The target is a bacterial serine aminopeptidase S33 domain-containing protein: MSSHTDKAPVIAGAEAWSHNGTKRVGALCIHGFTGNPSSMRGVAEAFAGAGYDVELPRLPGHGTAVSDMIPSRWSDWSFEVAAAYARLAARVDKVVVAGLSMGGSLTLWTALQQPSVSGIVCINPASQPQAEEMIEMVKGMLAEGTEVFPGIGSDIADPNEKESSYPETPLAPLVSMVEDGIKPMLSQYGSCKIPMLLITSKNDHVVDPATSDELAAQWGGPVERILLDRSFHVATQDYDKDFINESALAFAAKVTA

The starting binder is a nanobody, numbered sequentially along its chain: QVQLVETGGGLVQAGGSLRLSCATSGFSLRSAFSGWYRQAPGKERELVASIVTEGFIKYADSVKGRFTISRDNAKNTISLEMNSLKPDDTAVYYCNIQYVAAWGKQNWGQGTQVTVSS

A model of the two together, with the target as the first chain:
């Protein structure tokens, strides 16, 4: 059990969500860094409507206030994901995992920890570490007492959509994601045989689309690629959201057959 | 849409000075890791100077004491003051920005040529 405790109320729409299905197949849906379940709710509901059991956890420190996120670390987020996986695995015969951004990082991590996962869907995943120069600069800022830095806002092409996320980037959690999460996984990607659907926005302003090419080359299992022309980083809430849902469902049906 | 436009390059005699400027749009400099890189023929692109805040600036050893990076958030510009130029400073100079929370996504200008003659 993680020792992390959130103190602020959950933002409306940022609640964790679950669903009991009929197919003996589960979908674990994982949101990204500074975000909350609202960015993956559409994917989760698409799986639920198709008869899947669903878990969409709210990660520790997320969906409340950035002050709750500042003390949280990769180990808190990965613990919550592992707990959600265990709840699904207790109820179903097969599990697929889907994640956006850092949720994609946690999806990759889950596949590395759980070889019985039937397939994974990674949407604009954070799969490669940030540049060493930037991480060392961030560590310098932390050493001088800076805890947060101005965020980048929503990266969504559809002007009628807005991401529910913190306006600030907490710096110690960012370092933890890279050093405790992403870097240790790099040497393990090649050992995993689990099928992947890798969905990449050509115009992602947060995660360089070229890093999906690196991931696909590193991954040890089959990789299906989808490139999105219209959507930006938060593709699950963007112009291609229905296509993403349909593609995730089609992939899941194939890998759980 | 992010745009970066470098100006201020050119031909200068050794010992001279140049000021490079990078006009940015579609990006918040307050949220950014910003820098100048250079690439000489046959060499890899290298960091020259970077800035996150006025208190967090880094210079390559080869330019310390001669180059000064600055930025003006109100005017959306990143500048590089280059003094005591040497022939070894000859390169194409590129402005670069990325969000601190971005994964691998960097935004580059088209570059401006600096040529230092002896």
């Amino acid at each position: 059990m993680s020792s992390h405790t959130d103190k602020a109320p959950v933002i409306a729409g940022a609640e964790a969500w679950s669903h009991n299905g009929t197919k003996r197949v589960g979908a674990l849906c994982i949101h990204g860094f500074t975000g909350n379940p609202s960015s993956m709710r559409g994917v989760a509901e698409a799986f639920a409507g198709a008869g899947y059991d669903v878990e969409l956890p709210r990660l520790p420190g997320h969906g409340t206030a950035v002050s709750d996120m500042i003390p949280s670390r990769w180990s808190d987020w990965s613990f919550e994901v592992a707990a959600a996986y265990a709840r699904l695995a207790a109820r179903v015969d097969k599990v697929v995992v889907a994640g956006l951004s850092m949720g994609g990082s946690l999806t990759l991590w889950t596949a590395l920890q759980q070889p019985s996962v039937s397939g994974i869907v990674c949407i604009n995943p954070a799969s490669q570490p940030q540049a060493e120069e930037m991480i060392e600069m961030v560590k310098g800022m932390l050493a001088e007492g800076t805890e947060v830095f101005p965020g980048i806002g929503s990266d969504i092409a559809d002007p009628n959509e807005k991401e529910s996320s913190y306006p600030e980037t907490p710096l110690a959690p960012l370092v933890s994601m890279v050093e405790d999460g992403i870097k240790p996984m790099l040497s393990q990607y090649g050992s995993c045989k689990i099928p992947m659907l890798l969905i990449t926005s050509k115009n992602d302003h947060v995660v360089d689309p070229a890093t999906s090419d690196e991931l696909a080359a590193q991954w040890g299992g089959p990789v299906e690629r989808i490139l999105l022309d219209r959507s930006f980083h938060v593709a699950t809430q963007d112009y291609d959201k229905d296509f993403i849902n349909e593609s995730a469902l089609a992939f899941a049906a194939k890998v759980t057959a | 849409q992010v745009q970066l436009v470098e100006t201020g390059g050119g031909l200068v005699q050794a010992g001279g000075s140049l000021r490079l400027s990078c006009a940015t749009s579609g990006f918040s400099l307050r949220s950014a890791f910003s820098g100048w890189y250079r690439q000489a023929p046959g060499k890899e692109r290298e960091l020259v100077a970077s800035i996150v805040t006025e208190g967090f600036i880094k210079y390559a050893d080869s330019v310390k004491g001669r180059f000064t990076i600055s930025r003006d958030n109100a005017k959306n510009t990143i500048s590089l003051e280059m003094n005591s130029l040497k022939p070894d400073d000859t390169a194409v100079y590129y402005c670069n920005i990325q969000y601190v929370a971005a994964w691998g996504k960097q935004n580059w200008g088209q570059g401006t040529q600096v040529t230092v003659s002896s």

All structures and outcomes here come from computational prediction, and none has been tested experimentally.

## Variant 1

A32R + F56L + G104K is predicted to weaken binding. In CDR2, L56 keeps the target's G140 and M141 but trades E144 for M137. In CDR3, K104 reaches target H205, while R32 in CDR1 only grazes target F149, as alanine did. The binder's S31 loses its hydrogen bond to the target's G151 backbone, a possible cost that cannot be assigned to any one substitution.

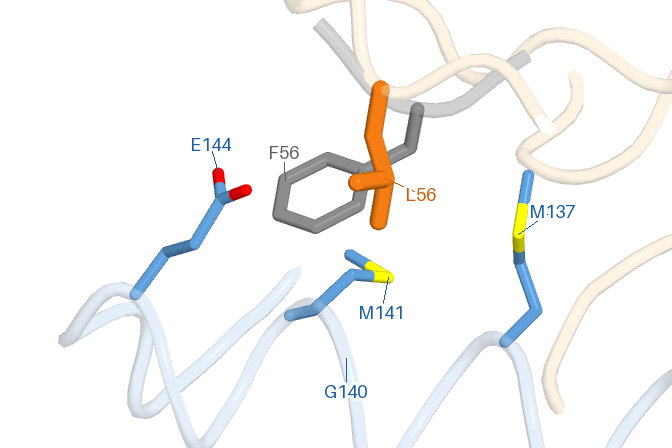
F56L beside M137, G140, M141 and E144, with the old side chain gray, the new one orange and target residues blue. The close-ups each come from a single predicted structure, whose polar contacts are dashed; the text follows the consensus of the predictions, so the two can differ.

## Variant 2

Predicted binding also weakens with K58V + Y99N + W103Y. No reliable pose emerges, so only the old contacts can guide us. K58 lies near target M137, Y99 rests on target I152, and W103 fills a largely hydrophobic pocket that includes target L174, M177, I182 and V207. Making both CDR3 residues smaller or more polar may remove important packing.

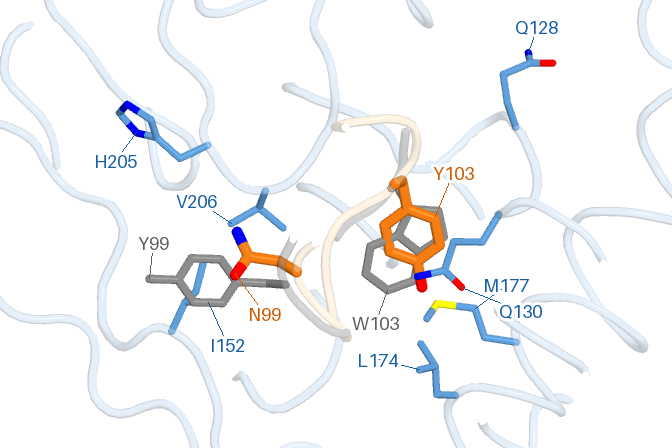
W103Y and Y99N with target Q130, I152, L174, M177 and V206.

## Variant 3

With Y99F + A102D, the model predicts weaker binding. F99 still packs against target I152, and D102 retains alanine's backbone hydrogen bond to target Q130 and its contact with V206. The binder's F33 gains contacts, while its A101 loses target T169. A carboxylate beside a nonpolar valine may be costly to desolvate, although the contacts give no clear explanation.

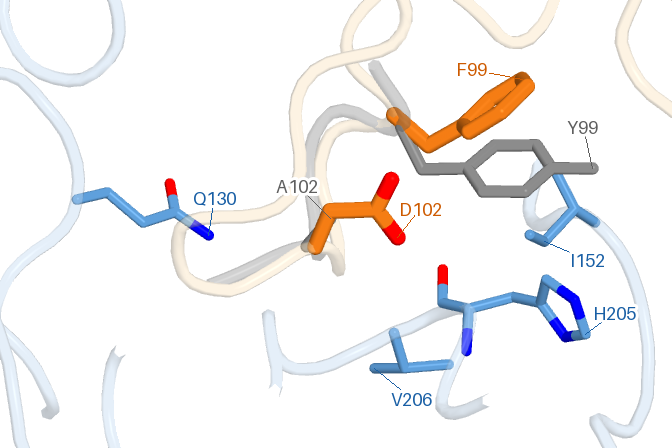
A102D and Y99F near target Q130, I152, H205 and V206.

## Variant 4

G55R + F56I is predicted to strengthen binding and becomes the parent sequence. Both CDR2 positions face a target helix. G55 had no stable contact, whereas R55 packs against target E144 and forms a salt bridge with it. I56 keeps the phenylalanine's contacts with target G140, M141 and E144 and adds M137. The binder's S50 and T53 also settle against target M137 and M141, respectively. Charge pairing and closer nonpolar packing could both contribute.

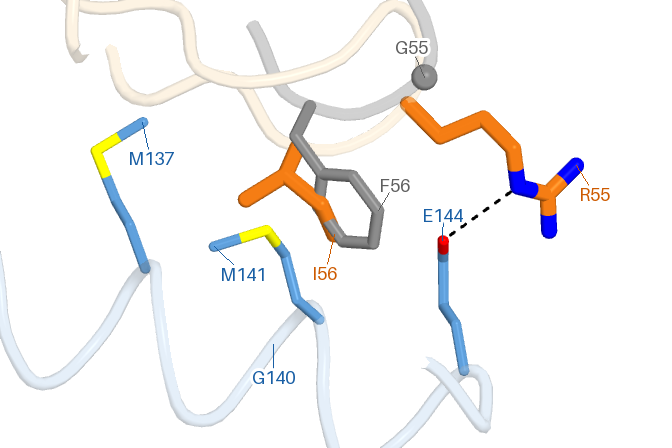
F56I and G55R against target M137, G140, M141 and E144.

## Variant 5

R30A + E54P + W103F strengthens predicted binding further, and all three substitutions are carried forward. Position 30 only brushes target F149 and P150 before and after, and position 54 has no stable contact in either form. F103 keeps tryptophan's pocket contacts and its backbone hydrogen bonds to target V206 and D208, but lacks the bond to the Q128 backbone. A plain aromatic ring appears sufficient here, and proline may stiffen CDR2, but the source of the gain is unresolved.

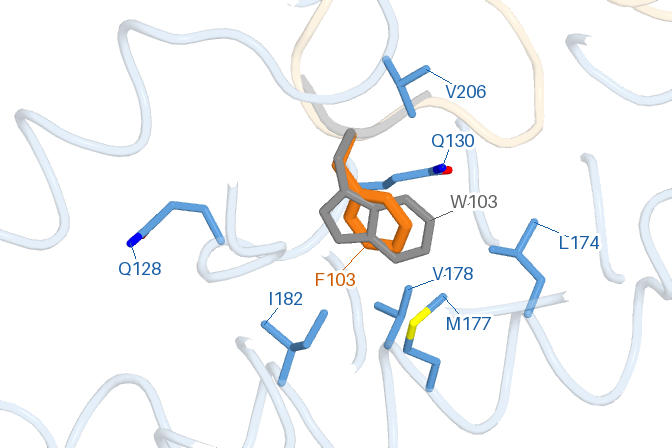
W103F among target Q128, L174, M177, V178, I182 and V206.

## Variant 6

The prediction for S50Y + Q98L is much weaker binding. Y50 contacts target M137, as serine did, and L98 turns a glancing contact with target M134 into real packing. However, the binder's T53 loses target M141, and its I56 loses M137 and G140. The bulky tyrosine may push CDR2 away from the helix.

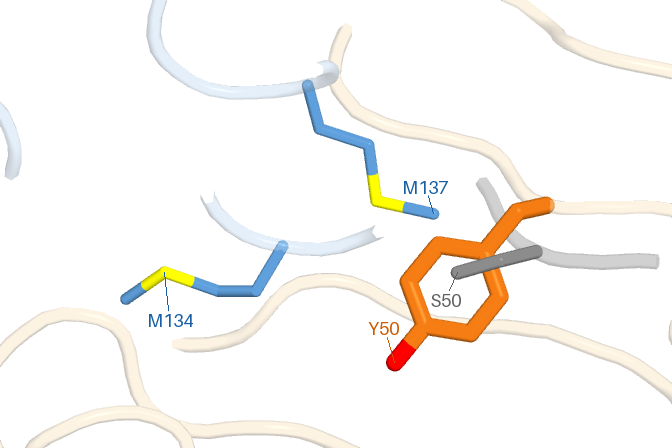
S50Y next to target M134 and M137.

## Variant 7

S50Q + G104A is likewise expected to weaken binding greatly. Q50 still meets target M137, but the binder's T53 and I56 again lose helix contacts, consistent with limited room at position 50. A104 only skims target Q130, D208 and T211, and its neighbor F103 loses target L174. Glycine may permit a backbone shape that helps seat the ring.

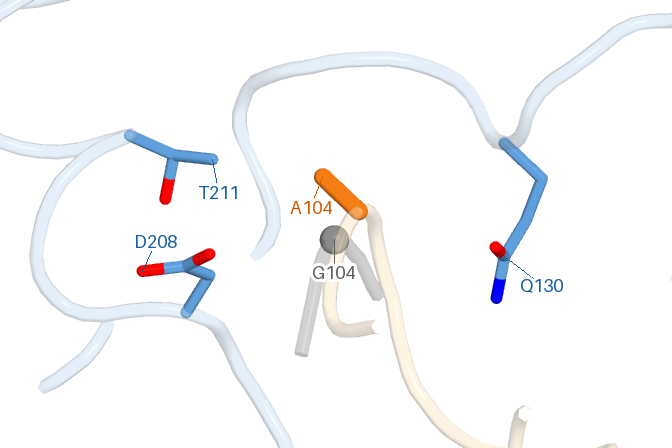
G104A near target Q130, D208 and T211.

## Variant 8

Binding is predicted to weaken sharply with S31E + R55P + V100A. Proline at 55 gives up the salt bridge and hardly reaches target E144. A100 still touches target F149 but lacks valine's backbone hydrogen bond to Q130, and the binder's A102 loses target V206. E31 packs on target P150 just as serine did. The losses in CDR2 and CDR3 are both plausible causes.

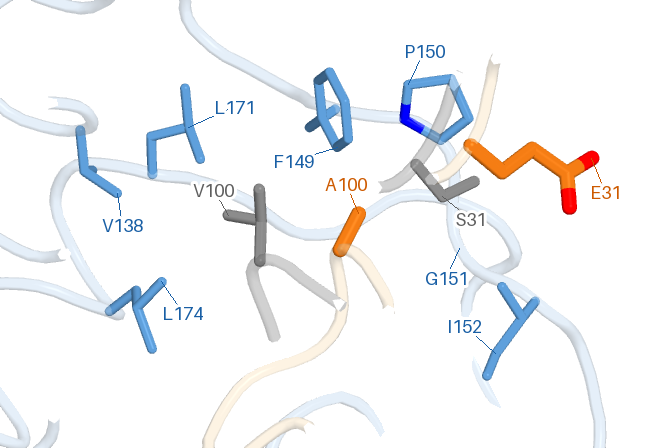
V100A and S31E with target V138, F149, P150, G151 and L174.

## Variant 9

For F33L + F103Y + G104L, the model expects far weaker binding. L33 preserves the contacts with target M134 and M137, and L104 adds packing on target Q128, P129, Q130 and T211. Y103 keeps its backbone hydrogen bonds but loses target L174, V178 and I182. Its hydroxyl may suit this hydrophobic pocket poorly, as variant 2 also suggests, or the adjacent leucine may displace the ring.

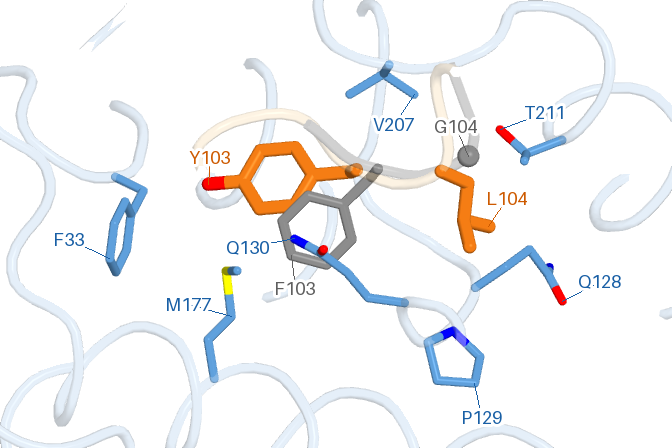
F103Y and G104L among the target's F33, Q128, P129, M177, V207 and T211.

## Variant 10

A30K + S31G + F33I greatly weakens predicted binding. In CDR1, K30 gains packing on target P150, while G31 largely gives up that contact. I33 touches target M134 and M137, as phenylalanine did, but the binder's S50, T53 and I56 each lose a helix contact. A branched side chain at 33 may fit awkwardly, or glycine may loosen the loop.

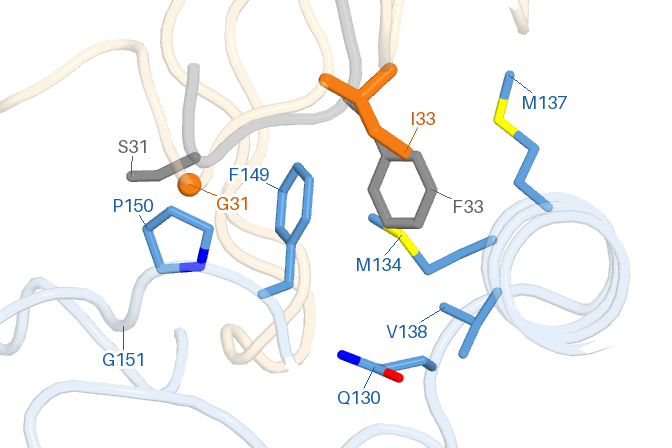
F33I and S31G near target M134, M137, F149 and P150.

## Variant 11

Much weaker binding is also predicted for I56L + V100P. L56 exchanges target M137 for M141, and the binder's T53 loses M141. P100 retains both the backbone hydrogen bond to target Q130 and the packing on F149. These modest shifts do not explain so large a drop, though proline could strain CDR3.

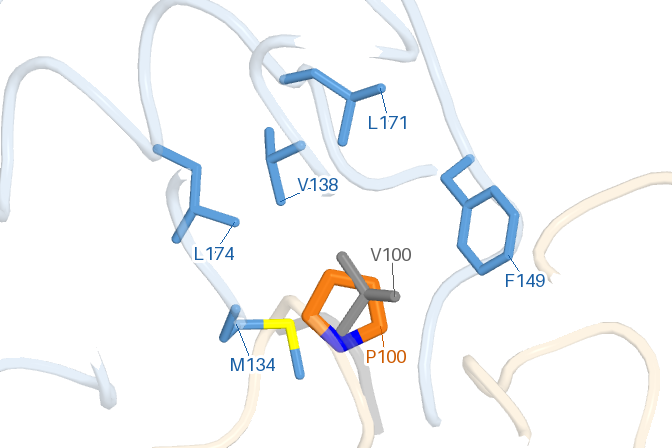
V100P with target M134, V138, F149, L171 and L174.

## Variant 12

F33M + A102S is predicted to strengthen binding and gives the new parent sequence. M33 keeps target M134 and M137 and adds E133, while S102 preserves alanine's contacts with target Q130 and V206. The binder's S50 swaps packing on target M137 for a hydrogen bond to E133, and its Q98 and V100 now pack on target M134. Flexible, unbranched methionine may mold to the helix more readily than phenylalanine, leucine or isoleucine, though serine could share the credit.

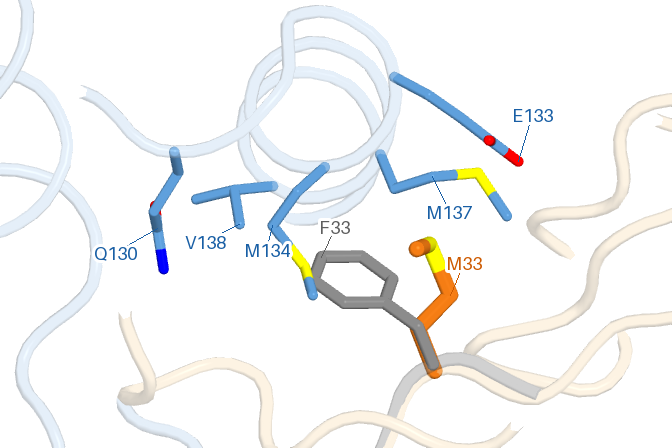
F33M against target E133, M134, M137 and V138.

## Variant 13

With S31Q + I57R + S102T, predicted binding weakens. In the parent sequence, S31 hydrogen-bonds to the backbone of target P150 and G151 and packs on P150. Q31 keeps only the G151 bond. R57 loses isoleucine's faint contact with target M137. T102 adds target I152, but its neighbor A101 loses that same contact. Serine's small size may suit both 31 and 102.

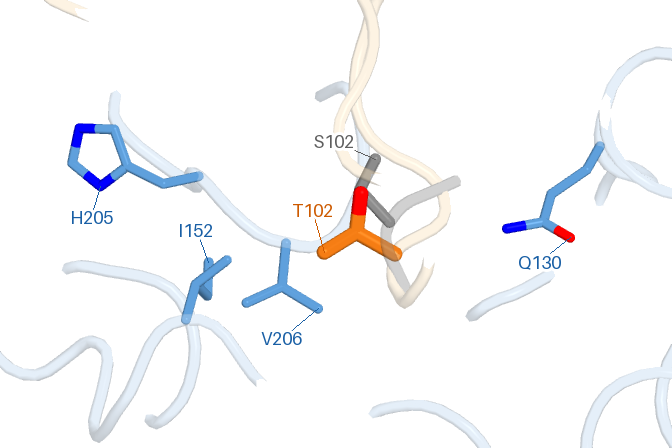
S102T near target Q130, I152, H205 and V206.

## Variant 14

S102E + G104L is predicted to weaken binding substantially. E102 leaves target V206, packs on the target's own F33 and M177, and hydrogen-bonds to target S101. L104 packs on target Q128, P129 and Q130, where glycine only grazed D208. The binder's V100 loses its backbone bond to target Q130, and A101 gains one. This suggests a shifted CDR3, with the cost of burying a charge perhaps outweighing the new contacts.

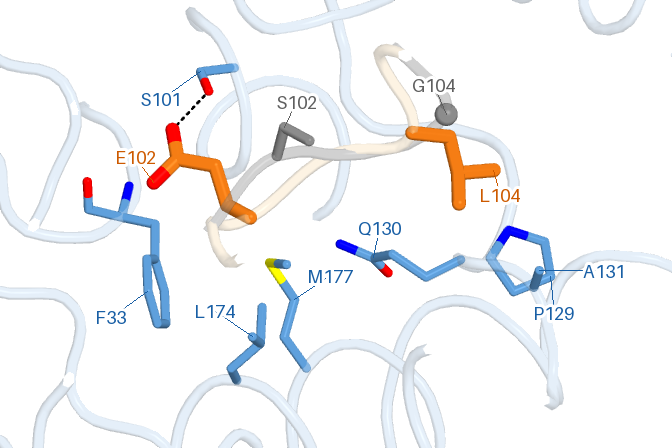
S102E and G104L with the target's F33, S101, P129, Q130 and M177, the old binder overlaid on the new pose.

## What the predictions favor

Variant 12 is the best design overall, with a confidently modelled interface and much stronger predicted binding than the starting nanobody. It carries R30A + F33M + E54P + G55R + F56I + A102S + W103F.

Its sequence is: QVQLVETGGGLVQAGGSLRLSCATSGFSLASAMSGWYRQAPGKERELVASIVTPRIIKYADSVKGRFTISRDNAKNTISLEMNSLKPDDTAVYYCNIQYVASFGKQNWGQGTQVTVSS

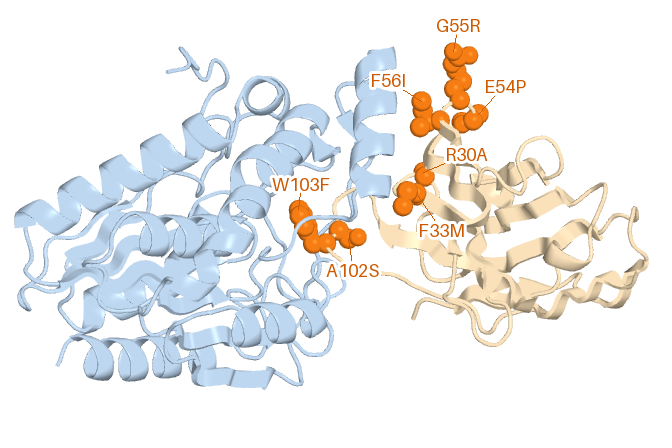
The final complex, with the target pale blue, the binder pale orange and the changed side chains as orange spheres.

In CDR3, the predictions favor a nonpolar aromatic ring at 103, filling the target pocket around L174, M177, V178, I182 and V207 while its backbone pairs with V206 and D208. Around it they favor a small, uncharged residue at 102, glycine at 104 and valine at 100 against target F149. The binder's Y99 and A101 cover target I152.

Along the target's methionine-rich helix, they favor flexible nonpolar packing from binder M33, supported by V52 and I56. Polar partners complete this surface: binder R55 pairs with target E144, K58 with E136, and a small S50 with E133. In CDR1, serine at 31 bonds to the target backbone at P150 and G151.

The choices to avoid are larger residues at 31, 50 or 104, acids at 102, tyrosine at 103, leucine or isoleucine at 33, and proline at 55 or 100. Each appears only alongside other substitutions, so these preferences remain inferences. Added contacts alone are a poor guide, and the predictions favor those that leave the surrounding interface in place.